# Minibinder mutations against a DUF1284 domain-containing protein

The starting design is a 67-residue helical minibinder that rests its first and third helices and its C-terminal tail against a DUF1284 domain-containing protein from Candidatus Glassbacteria. All structures and binding effects described here come from computation, with no experimental measurement.

Target sequence: MTELLRIKPHHLLDIIRDFGAGVVHQPHPYGHAVHRIARIVKEHPETVFELTAGADSICAPCRNLVESRCTDTTTSPGREVSKESWNRTIDGRIFERLGLAEGEKISALEFCRLASLRLGDLFTLYAEVEQSKTSLRRENLERGLKEYLERANPGKR

Starting binder: QNSYFARVEQLLKYARASENPEMEEKIEEIRRELEKRKGLSEEDEIEFMAKVYKELEREFGFDDFFN

Folding the sequences together gives this model.
């Protein structure tokens, strides 16, 4: 019996971005499960996830997860803010752009197909983030999406 | 197996992709500090690496979105 995996939309995009950057995920010092989930996404693109804006399968073993909320902070928007709040903002924008909702089940592959078609301008998705960081994220995400979709669908022109 | 030295190699790859030699030099310094801690408790290494991630984020804008 396979346990249903849950994932935040931005976690899935960032895994793909990391593939585009050539990152091989290793166990994180916070104990979260990104290395395990990234392997599944890479090796089994048909894997179905339940989408969430809350704690997901990556977050579950994280030492910063307290009472189902992330207690860490981030400086991504140019000042120190709650990661829980920032991530919900970003995930909300992704849900809207892709036409998806919490609780919806979708494969990693189909999610990436929707992202390649609908995610749109990353500078407006990450409007609060310094532009050079978003430019690098875009380069890596575009490469990661292209390579992921080509590998899962090796047809050619 | 699970090794924070492998993590440091990934941080170097990130710094090179970002074309940020100051970050690259900082990460080499982190490698040396991690080497000094080799053989200490796993908890000690975890706390060190967590601090490293916060320092890289604050100083260089490194975005390790995986909290």
């Amino acid at each position: 019996m396979t346990e249903l995996l849950r994932i935040k939309p931005h976690h899935l995009l960032d895994i793909i971005r990391d593939f585009g950057a050539g990152v091989v995920h290793q166990p994180h010092p916070y104990g979260h499960a990104v290395h395990r989930i990234a392997r599944i996404v890479k090796e089994h693109p048909e894997t179905v996830f339940e989408l969430t804006a809350g704690a997901d399968s990556i977050c579950a073993p994280c030492r910063n997860l307290v009472e189902s909320r992330c207690t860490d902070t981030t400086t991504s928007p140019g000042r120190e803010v709650s990661k829980e709040s920032w991530n919900r903002t970003i995930d909300g924008r992704i849900f809207e752009r892709l036409g998806l909702a919490e609780g919806e089940k979708i494969s990693a592959l189909e999610f990436c197909r929707l992202a390649s078609l609908r995610l749109g301008d990353l500078f407006t998705l990450y409007a609060e983030v310094e532009q050079s960081k978003t430019s690098l994220r875009r380069e890596n995400l575009e490469r990661g999406l292209k390579e992921y979709l080509e590998r899962a669908n090796p047809g050619k022109r | 197996q699970n090794s924070y030295f492998a993590r440091v190699e990934q941080l170097l790859k990130y710094a090179r992709a970002s074309e940020n030699p100051e970050m690259e030099e900082k990460i080499e310094e982190i490698r040396r500090e991690l080497e000094k801690r080799k053989g200490l408790s796993e908890e000690d290494e975890i706390e060190f690496m967590a601090k490293v991630y916060k320092e890289l984020e604050r100083e260089f804008g490194f975005d390790d979105f995986f909290n």

The two helices meet over the target loop running from V24 to Y30. From helix 1, binder Y4 lies against target P29, A6 and R7 against target Q26, and Q10 against target V24. From helix 3, binder I46, M49 and Y53 gather around target P29, while E47 and K54 form salt bridges with target R63 and D72. Binder E57 reaches target T74 and T75. In the tail, F66 sits among target H11, D14, I15, V34 and I58.

Each variant makes one mutation in the binder and is compared with the baseline, the best design up to that point.

Variant 1. E57→L ranks worse. The glutamate in helix 3 lies along target T74 and T75 and hydrogen bonds to the T75 backbone. With leucine, the binder cannot be placed reliably, so its new contacts are unknown. Leucine has no side-chain oxygen to accept a hydrogen bond, which probably makes it a poor partner for this polar loop.

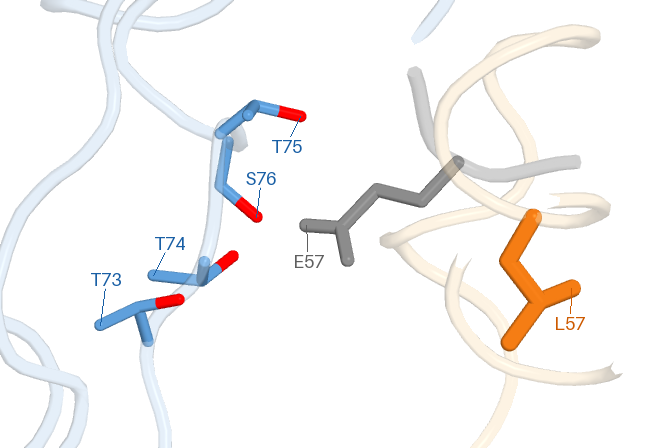
E57→L beside target T73 to S76, with the old side chain in gray, the new one in orange and target residues in blue. Dashes in these pictures mark polar contacts in a single prediction; the description keeps to bonds found in a majority of the models.

Variant 2. With E47→Y, predicted affinity is about unchanged. The helix 3 salt bridge to target R63 disappears, and tyrosine finds no lasting partner. The binder settles differently: Q10 and M49 lose their contacts, while R7 pairs with target D18 and Y4 bonds to the target P27 backbone. These gains may offset the losses.

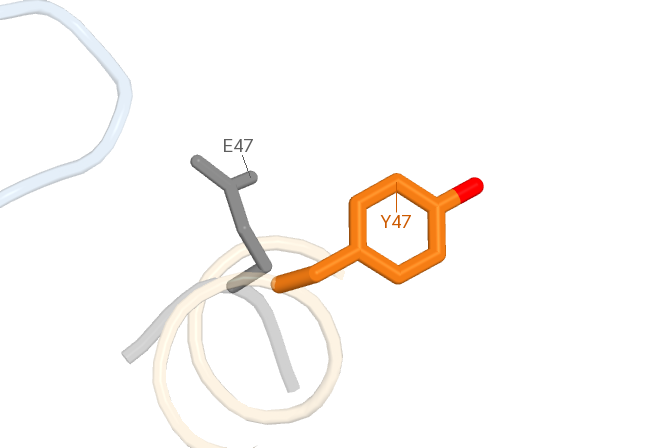
E47→Y, with the old binder laid onto the new pose and no target residue near enough to draw.

Variant 3. K54→E ranks level with the baseline. Lysine, in helix 3, pairs with target D72 and bonds to the target T73 backbone, whereas glutamate only grazes target Y30. The binder again moves, and its R7 picks up target D18. The D72 salt bridge appears dispensable when other contacts can replace it.

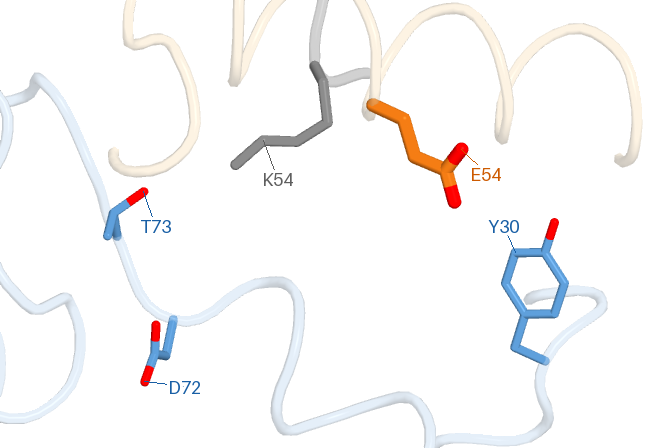
K54→E with target Y30, D72 and T73.

Variant 4. A50→I leaves predicted affinity much as it was. This helix 3 position rests against target Y30 with either residue. There seems to be room for a larger hydrophobic side chain, but the added carbons reach no new partner.

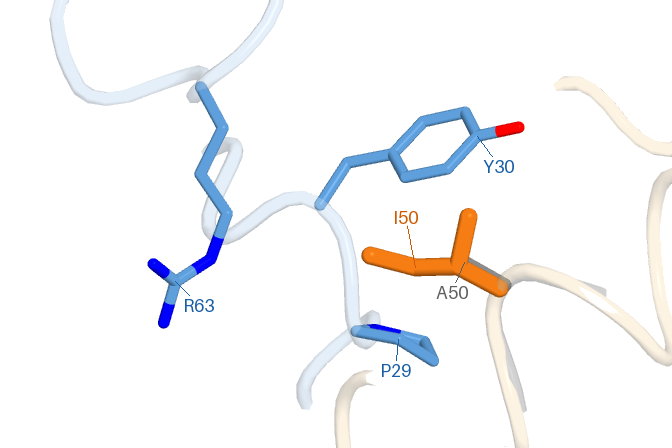
A50→I with target P29, Y30 and R63.

Variant 5. A50→V also ranks about the same. Valine keeps target Y30 and adds target P29 and R63. Elsewhere, binder D64 comes against target H28, and K54 loses its bond to the target T73 backbone. Touching more residues here brings no net benefit, and alanine stays.

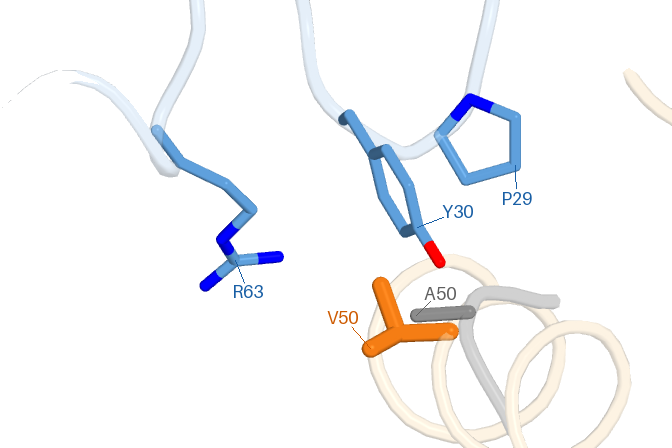
A50→V with target P29, Y30 and R63.

Variant 6. Predicted affinity holds steady with K54→F. The links to target D72 and T73 are lost, and the ring makes no consistent contact. The binder repositions, bringing S3, Y4 and A6 against target V24, Q26 and V23, respectively. Together with variant 3, this suggests that position 54 tolerates very different side chains.

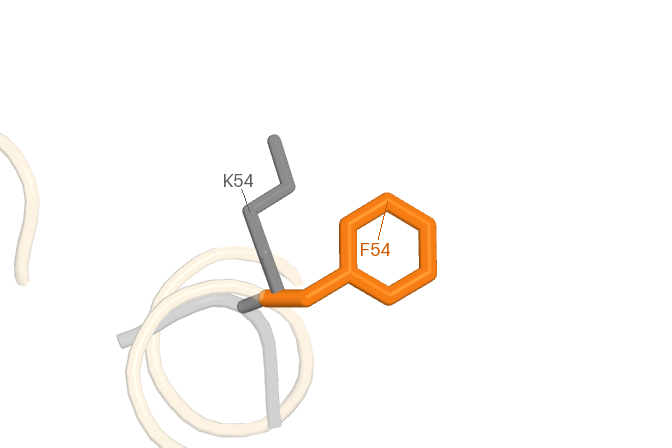
K54→F, with the old binder laid onto the new pose and no target residue within drawing range.

Variant 7. F65→Q lowers predicted affinity. This tail phenylalanine only brushes target R17 and D18, yet the glutamine variant yields no trustworthy binding arrangement. Such light contact does not explain the loss. The ring may help shape the tail and position its neighbor F66.

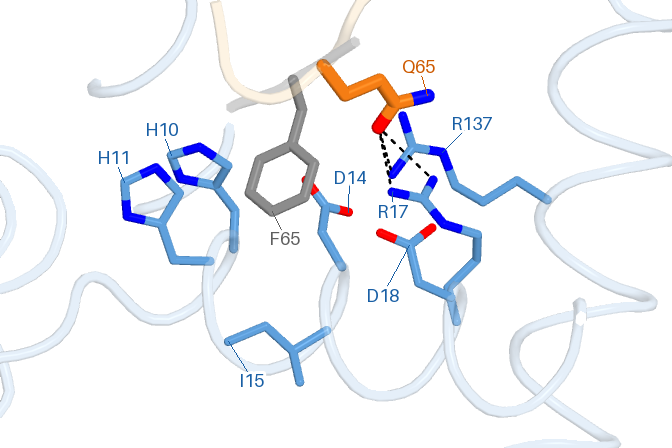
F65→Q with target H10, H11, D14, I15, R17, D18 and R137.

Variant 8. G61→L ranks below the baseline. The glycine, just after helix 3, is at the edge of contact with target K133, and with leucine the binder's placement becomes uncertain. Glycine allows backbone angles that other residues disfavor, so leucine may disturb the turn into the tail or simply crowd it.

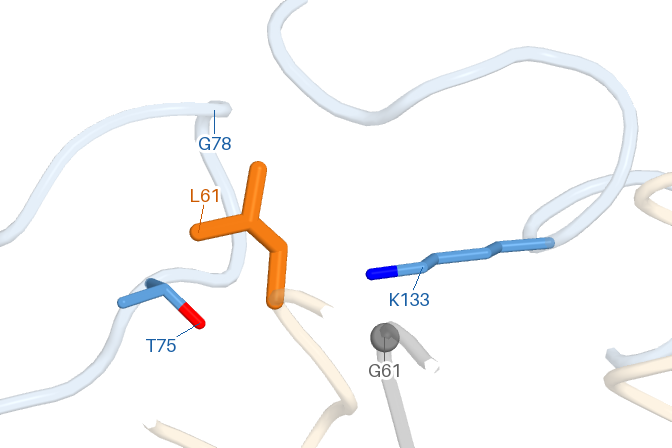
G61→L with target T75, G78 and K133.

Variant 9. Predicted affinity rises with E57→D. Aspartate keeps the contacts with target T74 and T75 and the bond to the T75 backbone. It adds a hydrogen bond to the T75 side chain and another to T75 from its own backbone. The binder's F60 backbone also bonds to target K133, although A6 leaves target Q26. The shorter acid probably lets helix 3 fit more closely against the loop. This variant becomes the baseline.

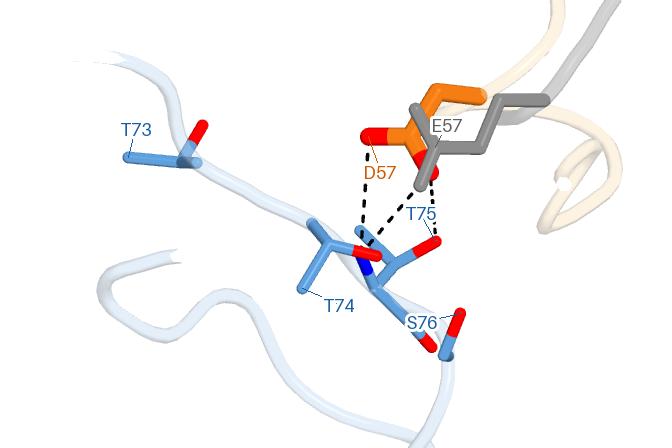
E57→D with target T73, T74, T75 and S76.

Variant 10. A50→D ranks worse. Aspartate trades the contact with target Y30 for one with P29 and a salt bridge to R63. The binder moves, so that Y4 leaves target P29 and R7 loses its bonds to the target Q26 and P27 backbone. Since alanine, valine and isoleucine are all tolerated, the likely problem is a charge in a spot suited to nonpolar packing.

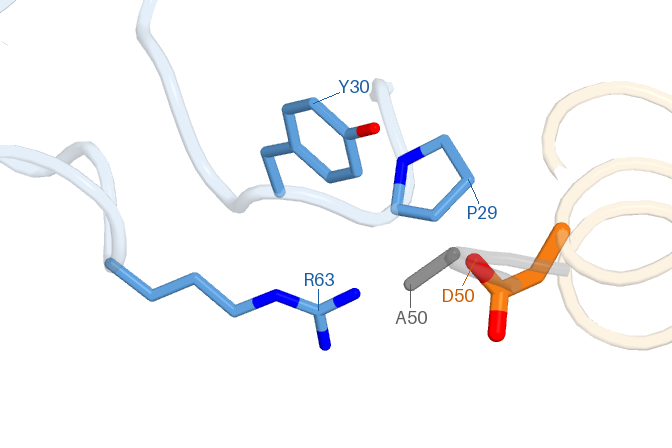
A50→D with target P29, Y30 and R63.

Variant 11. For S18→N, predicted affinity falls. Serine, in helix 1, scarcely reaches target L136, while asparagine rests against it. The F66 backbone gains a bond to target H32, but binder R7, D57 and F60 lose contacts with target Q26, T74 and K133, respectively. The larger side chain may nudge the binder away from more useful interactions.

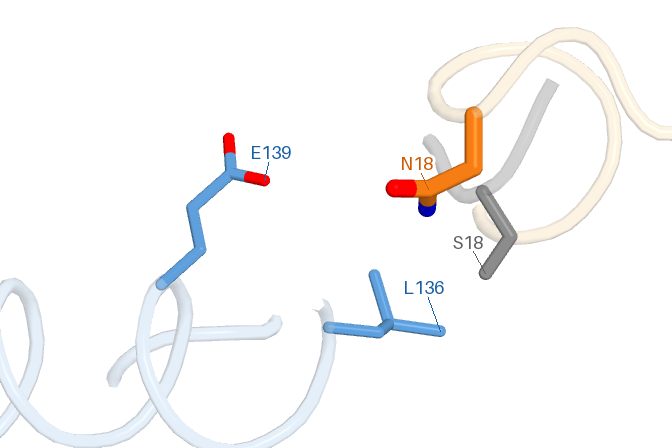
S18→N near target L136 and E139, with the old binder laid onto the new pose.

Variant 12. D57→S ranks far worse. Aspartate makes several hydrogen bonds with target T75, whereas the serine variant has no dependable modelled position. Serine is polar, but shorter and uncharged. Of the four residues seen at position 57, the two acids fare best, suggesting that this loop prefers a carboxylate.

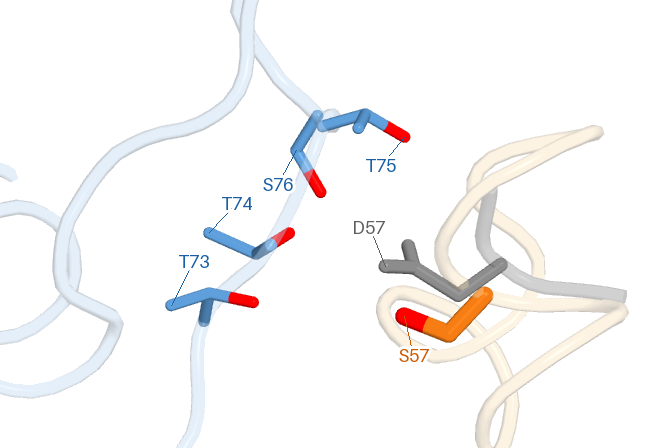
D57→S with target T73, T74, T75 and S76.

Variant 13. R7→F raises predicted affinity by a large margin. Arginine, in helix 1, bonds to the backbone of target Q26 and P27 and lies against Q26 and H28. Phenylalanine gives up those bonds but covers Q26, H28 and P29. Binder A6 regains target Q26, A50 meets target R63 and D64 bonds to target S76, while I46 and D57 lose some contacts. A flat ring probably suits this histidine and proline surface better than a flexible, charged chain. The mutation joins D57 in the baseline.

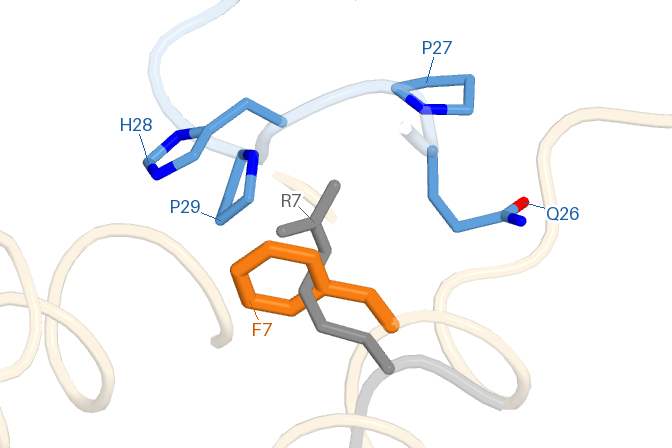
R7→F with target Q26, P27, H28 and P29.

Variant 14. A6→P ranks better. Both residues lie against target Q26, so the local contact does not account for the gain. Farther away, binder Y53 bonds to target H28, and D63 takes over from D64 in bonding to target R17 and S76. Proline may stiffen the start of helix 1 and help seat the neighboring F7. It is carried forward.

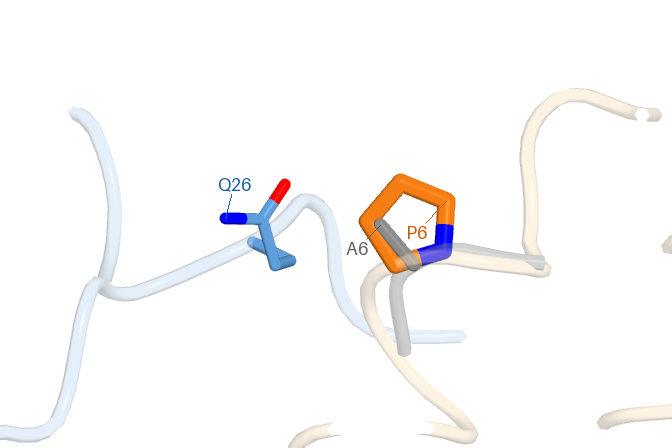
A6→P with target Q26.

Variant 15. Predicted affinity falls sharply with M49→A. Alanine, like methionine, touches target P29 from helix 3, but the binder changes position. It loses the K13 bond to the target G22 backbone, the E47 salt bridge to target R63 and the Y53 bond to target H28. New contacts from Y4 and D57 do not make up for this. Methionine's bulk probably supports the packing around P29, and perhaps the binder's own core.

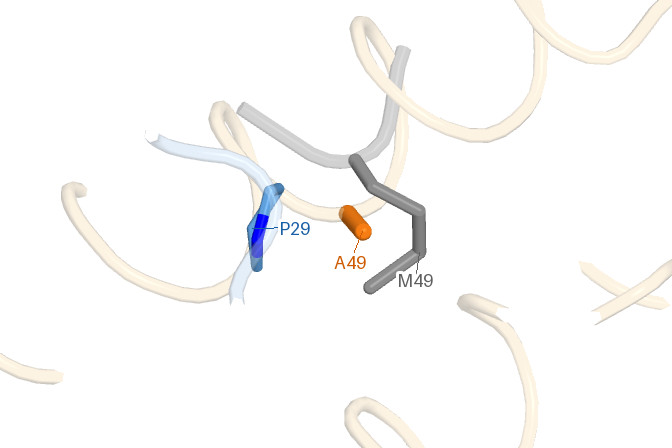
M49→A with target P29.

Variant 16. K51→R makes no real difference to the ranking. Neither side chain engages the target consistently from this helix 3 position, and the charge is conserved. The baseline keeps lysine.

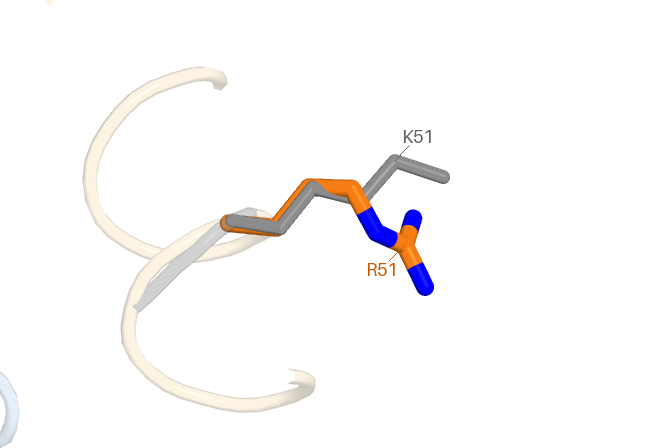
K51→R, with no target residue close enough to show.

Variant 17. Y14→F leaves predicted affinity essentially unchanged. This helix 1 tyrosine touches target L136 in the starting design, but has no persistent target contact in the current baseline, and neither does phenylalanine. The hydroxyl appears to contribute little, and tyrosine stays.

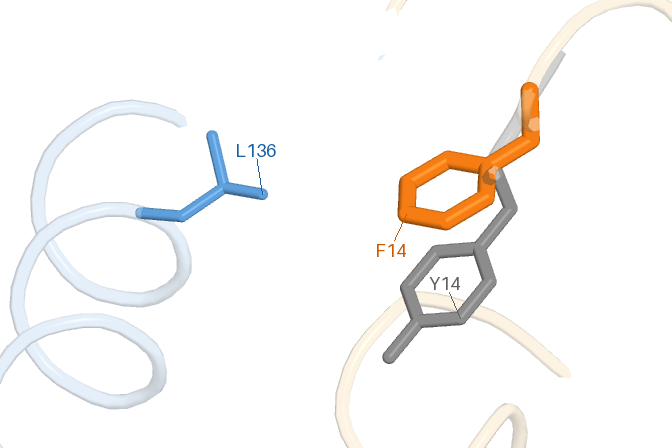
Y14→F with target L136.

The best design is variant 14, which carries E57→D, R7→F and A6→P. It ranks far better than the starting design, and its interface is predicted with confidence.

Final binder: QNSYFPFVEQLLKYARASENPEMEEKIEEIRRELEKRKGLSEEDEIEFMAKVYKELDREFGFDDFFN

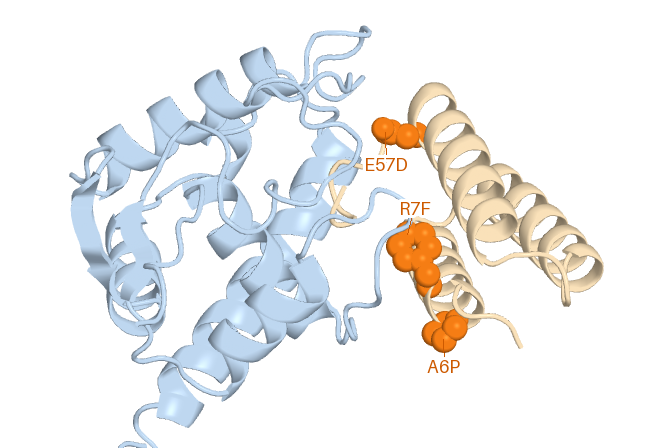
The final complex, with the target in pale blue, the binder in pale orange and side chains that differ from the start as orange spheres.

Against this target, the predictions favor aromatic and hydrophobic cover over its Q26 to Y30 loop. The binder supplies this with phenylalanine at 7, methionine at 49, and Y4 and Y53, with proline preferred to alanine at 6. Position 50 suits a nonpolar side chain, from alanine to isoleucine.

Beside the target's T73 to S76 loop, the predictions favor a short acid at binder position 57. The reason is not fully settled: in the final model, D57 no longer shows its bonds to target T75 and sits near the like-charged target D72.

The binder's tail forms a further contact area. F66 nestles among target H11, D14, I15, H32, V34 and I58, while D63 and D64 pair with target K133, R17 and R137, though none of these three binder positions is tested by mutation. G61 and F65 are worth keeping despite their slight contact with the target.

The predictions disfavor leucine or serine at 57, aspartate at 50, alanine at 49, leucine at 61, glutamine at 65 and asparagine at 18. Positions 14, 47, 51 and 54 accept the mutations tried, so salt bridges to target R63 and D72 appear to matter less than a close fit around target H28 and P29.